The starting design is a 94-residue minibinder that lays two helices across the strands of its target, the chaperone NapD from Colwelliaceae.

The target sequence is: MINLLEESPVNIAGVMFMAYPDKAAKVADDLQAFPGAEIHATGENGSLVFTVEGLEGETNPAKRIIDTITDMSNVSGVISSSLIFHHNDAGLPQHQGKAL

The starting binder sequence is: SQEFKLIRIAFYMFLIKLMRRLGSKNIKRAIAILIKTMEGVYEMLKSQVGDDPELQRELAKFKRKLDMIKAIAKAHGGGSEEAADMMLEILASN

Co-folded model of the target and the binder:
Amino acid sequence: MINLLEESPVNIAGVMFMAYPDKAAKVADDLQAFPGAEIHATGENGSLVFTVEGLEGETNPAKRIIDTITDMSNVSGVISSSLIFHHNDAGLPQHQGKAL
Amino acid sequence: SQEFKLIRIAFYMFLIKLMRRLGSKNIKRAIAILIKTMEGVYEMLKSQVGDDPELQRELAKFKRKLDMIKAIAKAHGGGSEEAADMMLEILASN
Repeated sequence: MINLLEESPVNIAGVMFMAYPDKAAKVADDLQAFPGAEIHATGENGSLVFTVEGLEGETNPAKRIIDTITDMSNVSGVISSSLIFHHNDAGLPQHQGKAL
Repeated sequence: SQEFKLIRIAFYMFLIKLMRRLGSKNIKRAIAILIKTMEGVYEMLKSQVGDDPELQRELAKFKRKLDMIKAIAKAHGGGSEEAADMMLEILASN
């Protein structure tokens, strides 16, 4: 099978966390320390919208993203997590994760 | 209802990150990925909302936005930077 992924593979998940409202600010700060994580919105009820994306040079970004979301879900103050969307080029019959 | 708003924000940022990662020369691919992913989320939400009329209204609004995004893509040959800007505005609106 010969396919060329044009240049930049894309690996990203959108995830919603629920935090206890009185701890939401600290949870938001703690969650932003995870690799590839970025906060985009907060709700008054303690909801937090994040994306978690692949890092440059990762060999298995799809797995690392899911493992990262699992670890984020275990942070003190997190009630739950819900995956909104998940897209990974690693599922294509193309050269992925092969660098240098 | 706030859950659907947060879902739209997630897709707004998804398109921004797709465009940033793929660049302007791959914007049609970015838009195709967005549309495919939104379609999948629509089908999952449709299976979950049951007969709740408020959730059905929110689902219909999401579907209308998806249909608008698909129509814009078609009108712009699969995509363009102008089309992507219109899609971002749609995703940002209530």

All structures and outcomes described here come from computation, and none has been measured in an experiment.

The binder's first helix supplies most of the interface. Near its beginning, L6 rests on the target's M16 and V49, while I7 and A10 meet the target's I84. In the middle, F11 and F14 share the target's F85, and K17 forms salt bridges with the target's E38 and E53. Farther along, L18, R21 and L22 gather around the target's V10. From the second helix, R29, I33 and T37 reach the target's D89, H87 and F85, respectively. Every mutation is made in the binder, on the running best, which at first is this starting design.

What does R21->M do, near the end of the first helix? It makes no appreciable difference in silico and is not kept. Arginine lies against the target's V10 and forms a salt bridge with its E53. Methionine touches both without the charge, and the binder's F14 loses contact with the target's H87. A long side chain may be enough here, even without the bridge.

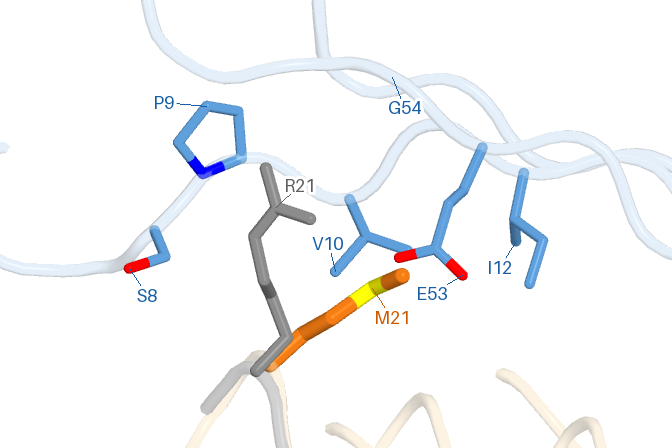
R21->M is shown near target residues V10 and E53, with the old side chain gray, the new one orange and the target's residues blue. Dashes in these pictures mark polar contacts in a single prediction; some don't hold up in repeat predictions, and the text doesn't count them.

How do L6->P, A10->E and K17->M fare together? The design is a far poorer predicted binder, with no reliable placement on the target. Each mutation is suspect: proline can disrupt the helix, glutamate brings a charge beside the target's nonpolar I84, and methionine cannot form lysine's salt bridges. Their effects cannot be separated here.

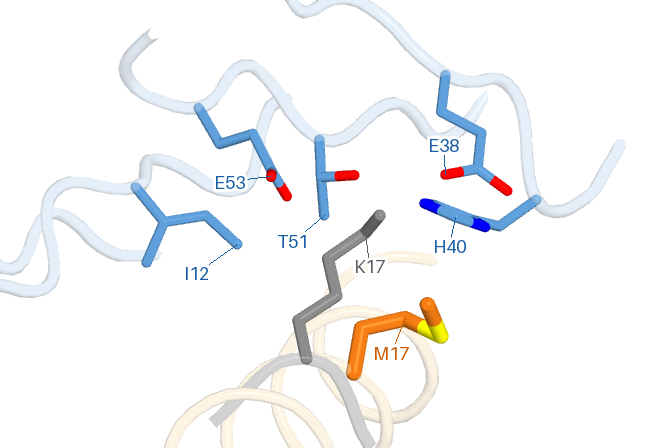
K17->M is laid onto the earlier pose, beside target residues I12, E38, T51 and E53.

Are the chemically milder F11->Y, F14->Y and K17->R accepted? The calculation strongly disfavors them and settles on no convincing pose. The tyrosines add hydroxyls to rings that lay against the target's F85, and arginine changes the size and shape of the charge facing its E38 and E53. Any of these could upset a close fit.

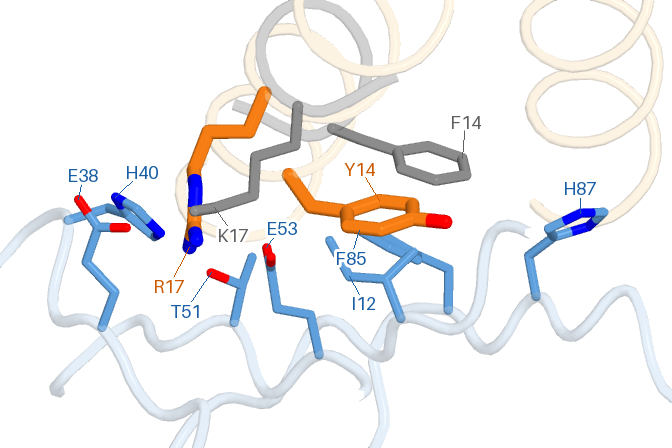
K17->R and F14->Y are overlaid on the earlier pose, with target residues I12, E38, E53, F85 and H87.

What about I33->N alone, in the second helix? It underperforms by a wide margin in silico, and the binder's position becomes uncertain. Isoleucine offers a branched hydrocarbon surface to the target's H87. Asparagine is polar and less inclined to form a helix, so it may cost both packing and local structure.

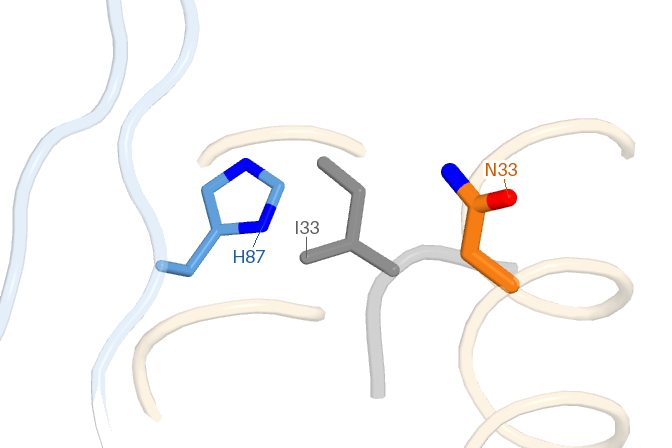
I33->N appears beside the target's H87.

Do K25->R, I33->F and T37->Q help as a group? No, they make a much poorer predicted binder with no trustworthy pose. K25 sits in a loop and has no steady partner in the starting design. Suspicion therefore leans toward the larger side chains facing the target's H87 and F85, though neither is tested alone.

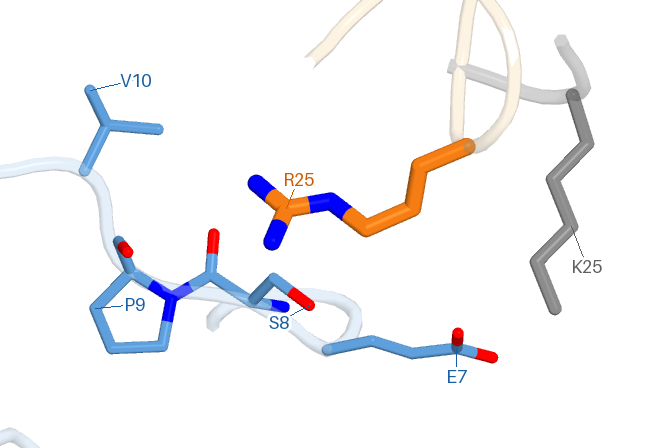
K25->R is placed on the earlier pose, near target residues E7, S8, P9 and V10.

What if K25->R comes with F11->R and F14->Y instead? This design is also heavily disfavored by the calculation, and its contacts cannot be read with confidence. Arginine at position 11 puts a charge where a ring met the target's F85, a plausible penalty. F14->Y has now appeared in two poor designs, but always in company.

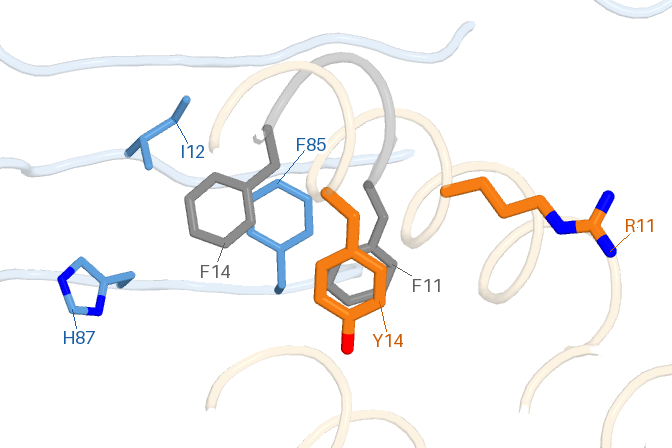
F14->Y and F11->R are laid onto the earlier pose, with target residues I12, F85 and H87.

Can position 33 take a ring, through I33->Y alone? The design greatly underperforms in silico. Tyrosine might seem a natural partner for the target's H87, yet no dependable arrangement emerges. Since small, polar asparagine and large, aromatic tyrosine both do badly, the position seems to suit isoleucine's compact, nonpolar shape.

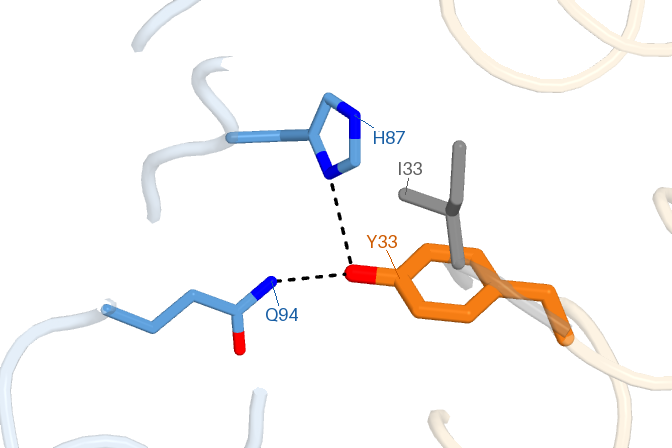
I33->Y is shown with target residues H87 and Q94.

Where does combining F14->K, I33->N and T37->L lead? It gives a far poorer predicted binder that cannot be placed reliably. Lysine brings a charge into the patch formed by the target's I12, F85 and H87, and I33->N is already damaging alone. Little can be learned about leucine at position 37 against that background.

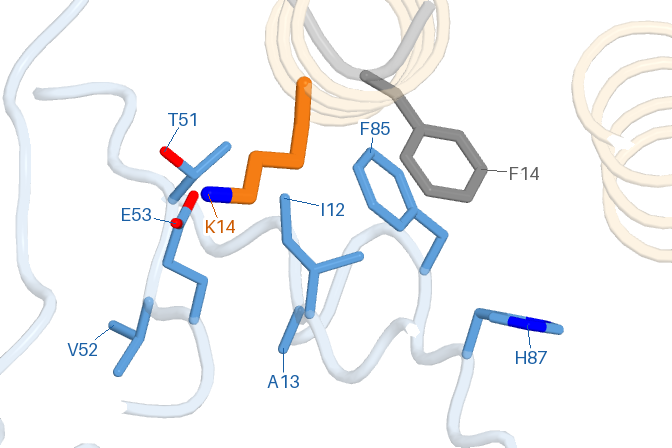
F14->K is overlaid on the earlier pose, among target residues I12, E53, F85 and H87.

How does L22->F, at the end of the first helix, compare? It underperforms the running best in silico, plainly though not drastically. Leucine and phenylalanine both rest on the target's V10, so the contacts do not explain the loss.

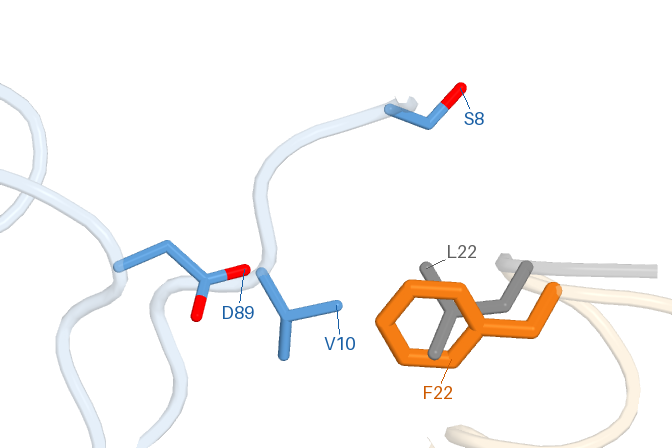
L22->F appears near target residues S8, V10 and D89.

What happens with F14->N by itself? The calculation disfavors it sharply and leaves the pose unresolved. Phenylalanine spans the target's I12, F85 and H87 at the center of the interface. A short, polar amide probably cannot cover that surface, and here no other mutation shares the blame.

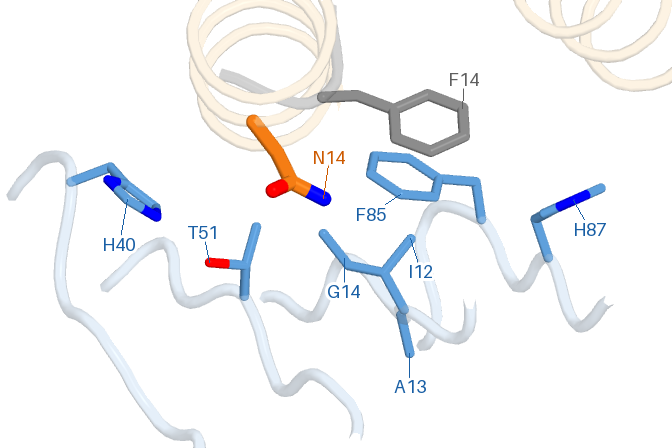
F14->N is placed on the earlier pose, facing target residues I12, F85 and H87.

And L6->E, near the beginning of the first helix? This design is a better predicted binder and becomes the running best. Glutamate keeps leucine's contacts with the target's M16 and V49 and adds a hydrogen bond to its S47. The carbon stem apparently preserves the packing while the carboxylate finds a polar partner, which may account for the gain.

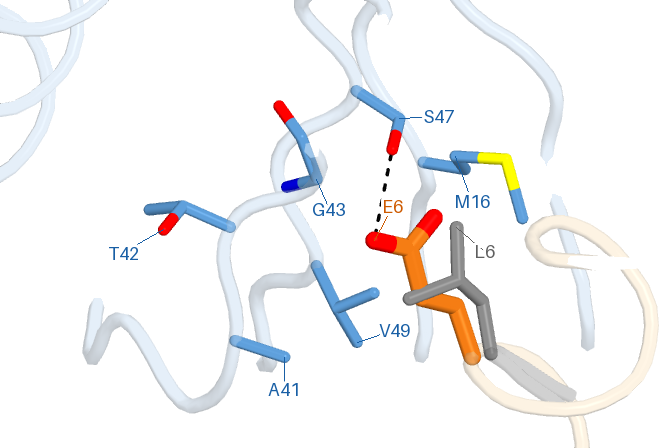
L6->E is shown with target residues M16, S47 and V49.

With the binder's E6 carried forward, what does K17->Q do? It underperforms severely in silico and yields no credible pose. Lysine lies along the target's I12 and T51 and pairs with its E38 and E53. Glutamine is shorter and neutral, which suggests that this acidic pair needs a positive charge with sufficient reach.

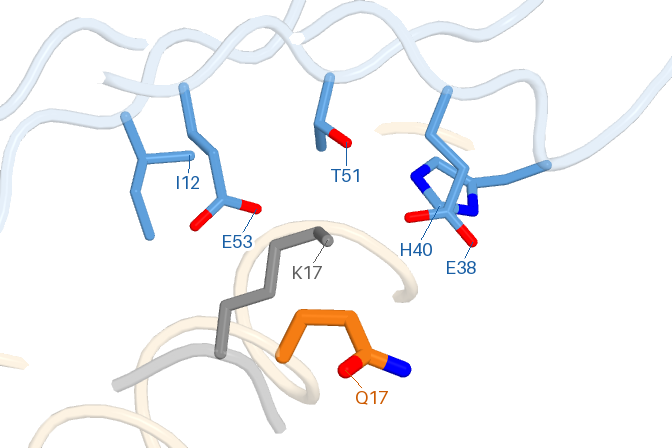
K17->Q is laid onto the earlier pose, beside target residues I12, E38, T51 and E53.

Does the second helix tolerate R29->M? No, the result is a much poorer predicted binder whose placement is uncertain. Arginine forms a salt bridge with the target's D89, which methionine cannot replace, and that bridge may help to anchor the helix. The same exchange is neutral at position 21, so salt bridges are evidently not all equally valuable.

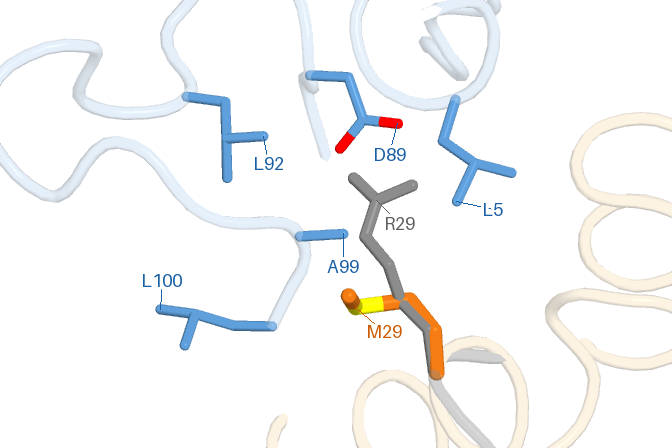
R29->M is overlaid on the earlier pose, near target residues L5, D89 and L92.

What comes of E3->A, E6->L and A10->L together? The design outperforms the running best in silico, and all three mutations are carried forward. Alanine at position 3 only grazes the target's M16, where glutamate had rested against it. Position 6 returns to leucine, giving up the hydrogen bond to the target's S47 but keeping its contacts with M16 and V49.

At position 10, alanine touched the target's I84 and F85, whereas leucine reaches its G14, V49 and I84. The binder's V41 also comes against the target's I84. Glycine has no side chain, so leucine plausibly fills a hollow above the target's G14. That is an appealing explanation, but the gain belongs to the three mutations as a set.

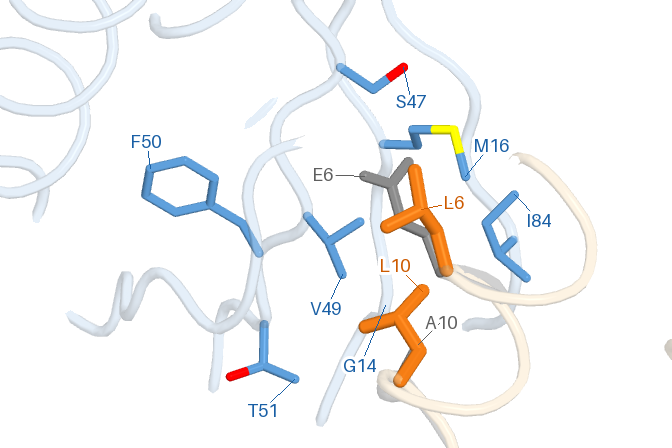
E6->L and A10->L appear with target residues G14, M16, S47, V49 and I84.

How does this running best respond to F14->M? The calculation rates the two about equally, so phenylalanine stays. Methionine keeps contact with the target's F85 but loses its I12 and H87, while the binder's R29 gains a hydrogen bond to the backbone of the target's S8. Set beside the asparagine result, obtained on an earlier background, this suggests that nonpolar bulk matters more here than a ring.

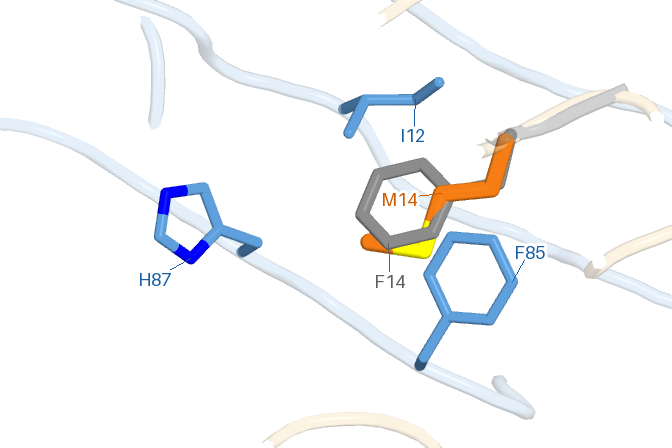
F14->M is shown against target residues I12, F85 and H87.

What is the effect of R21->N, L22->M and I33->Y? They are strongly disfavored by the calculation. Asparagine loses the salt bridge to the target's E53, and positions 21 and 22 now only brush its V10. Tyrosine still meets the target's H87. The loosened end of the first helix may contribute, but so may I33->Y, which did badly alone.

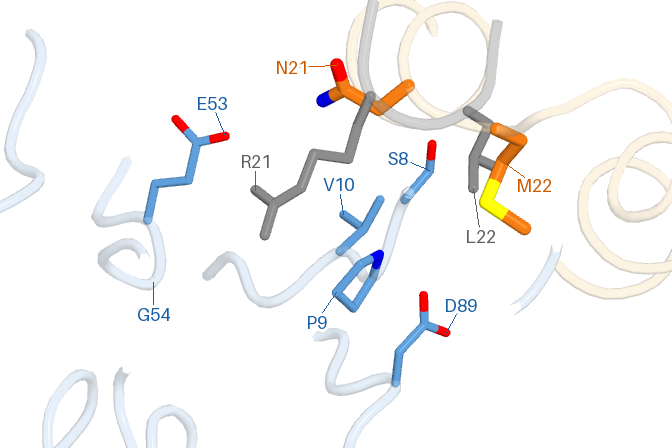
R21->N and L22->M appear near target residues S8, V10 and E53.

Would three tyrosines, I7->Y, K17->Y and K25->Y, suit the interface? They produce a far poorer predicted binder with no well-defined pose. In the running best, I7 touches the target's I84, K17 pairs with its E38 and E53, and K25 now pairs with its E6. Removing both lysines could be costly, in line with K17->Q, although the extra bulk at position 7 may matter too.

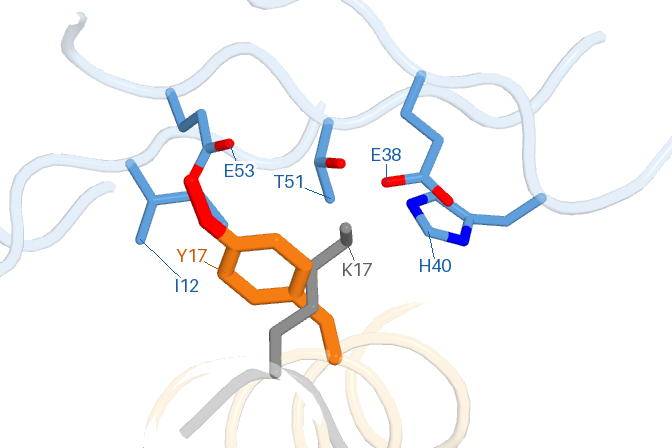
K17->Y is shown among target residues I12, E38, H40, T51 and E53.

How about Q2->R, R21->K and R29->M? The design falls far below the running best in silico and cannot be positioned with confidence. Before the change, Q2 touches the target's G43, R21 pairs with its E53, and R29 pairs with its E7 and D89. R29->M is already harmful alone and could explain the result, leaving the other two mutations unjudged.

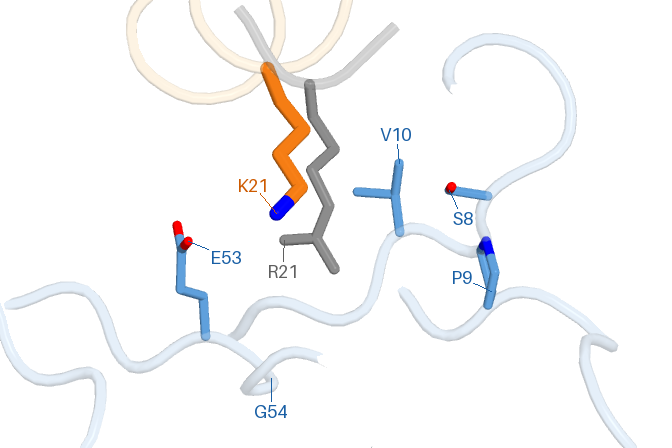
R21->K appears beside target residues S8, V10 and E53.

What does F11->L bring, in the middle of the first helix? It is favored by the calculation and is kept. Leucine holds the same contact with the target's F85 as phenylalanine did. The additions lie elsewhere: the binder's L10 now reaches the target's F50, and the binder's M44 meets the target's I84. The smaller side chain may let both helices settle more closely onto the strands.

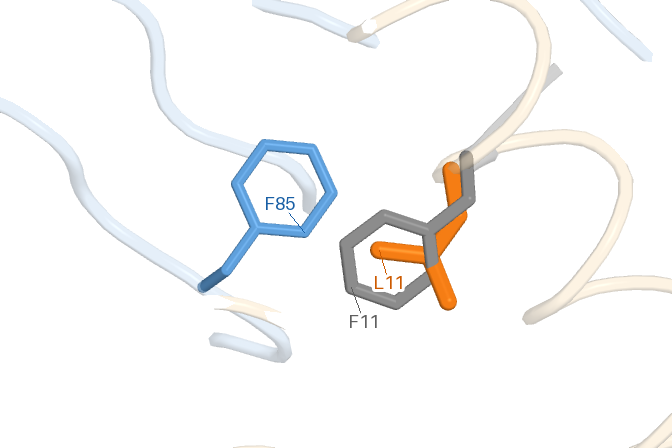
F11->L is shown next to the target's F85.

This design is the best overall, a far better predicted binder than the start, with a confidently modelled interface. It differs from the start by E3->A, A10->L and F11->L, since position 6 has returned to leucine.

Its sequence is: SQAFKLIRILLYMFLIKLMRRLGSKNIKRAIAILIKTMEGVYEMLKSQVGDDPELQRELAKFKRKLDMIKAIAKAHGGGSEEAADMMLEILASN

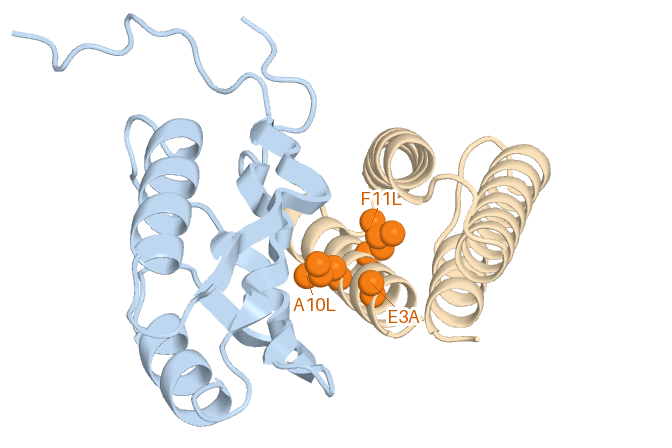
The whole final complex is shown with the target pale blue, the binder pale orange and the side chains that differ from the start as orange spheres.

Against this target, the predictions favor a nonpolar helical face flanked by well-placed positive charges. Leucines at binder positions 6, 10 and 11 cover the target's surface around G14, M16, V49, I84 and F85. Position 6 can also take glutamate, which outperforms leucine in silico when compared alone on the starting background. Position 14 calls for a sizeable nonpolar side chain, either phenylalanine or methionine. Isoleucine is preferred at 33, against the target's H87, and leucine at 22, against its V10.

The charges most worth keeping are the binder's K17, facing the target's E38 and E53, and the binder's R29, facing the target's D89. Position 21 accepts either arginine or methionine. The predictions argue against neutralizing 17 or 29, putting a small polar residue at 14 or 33, or introducing an aromatic ring at 22 or 33.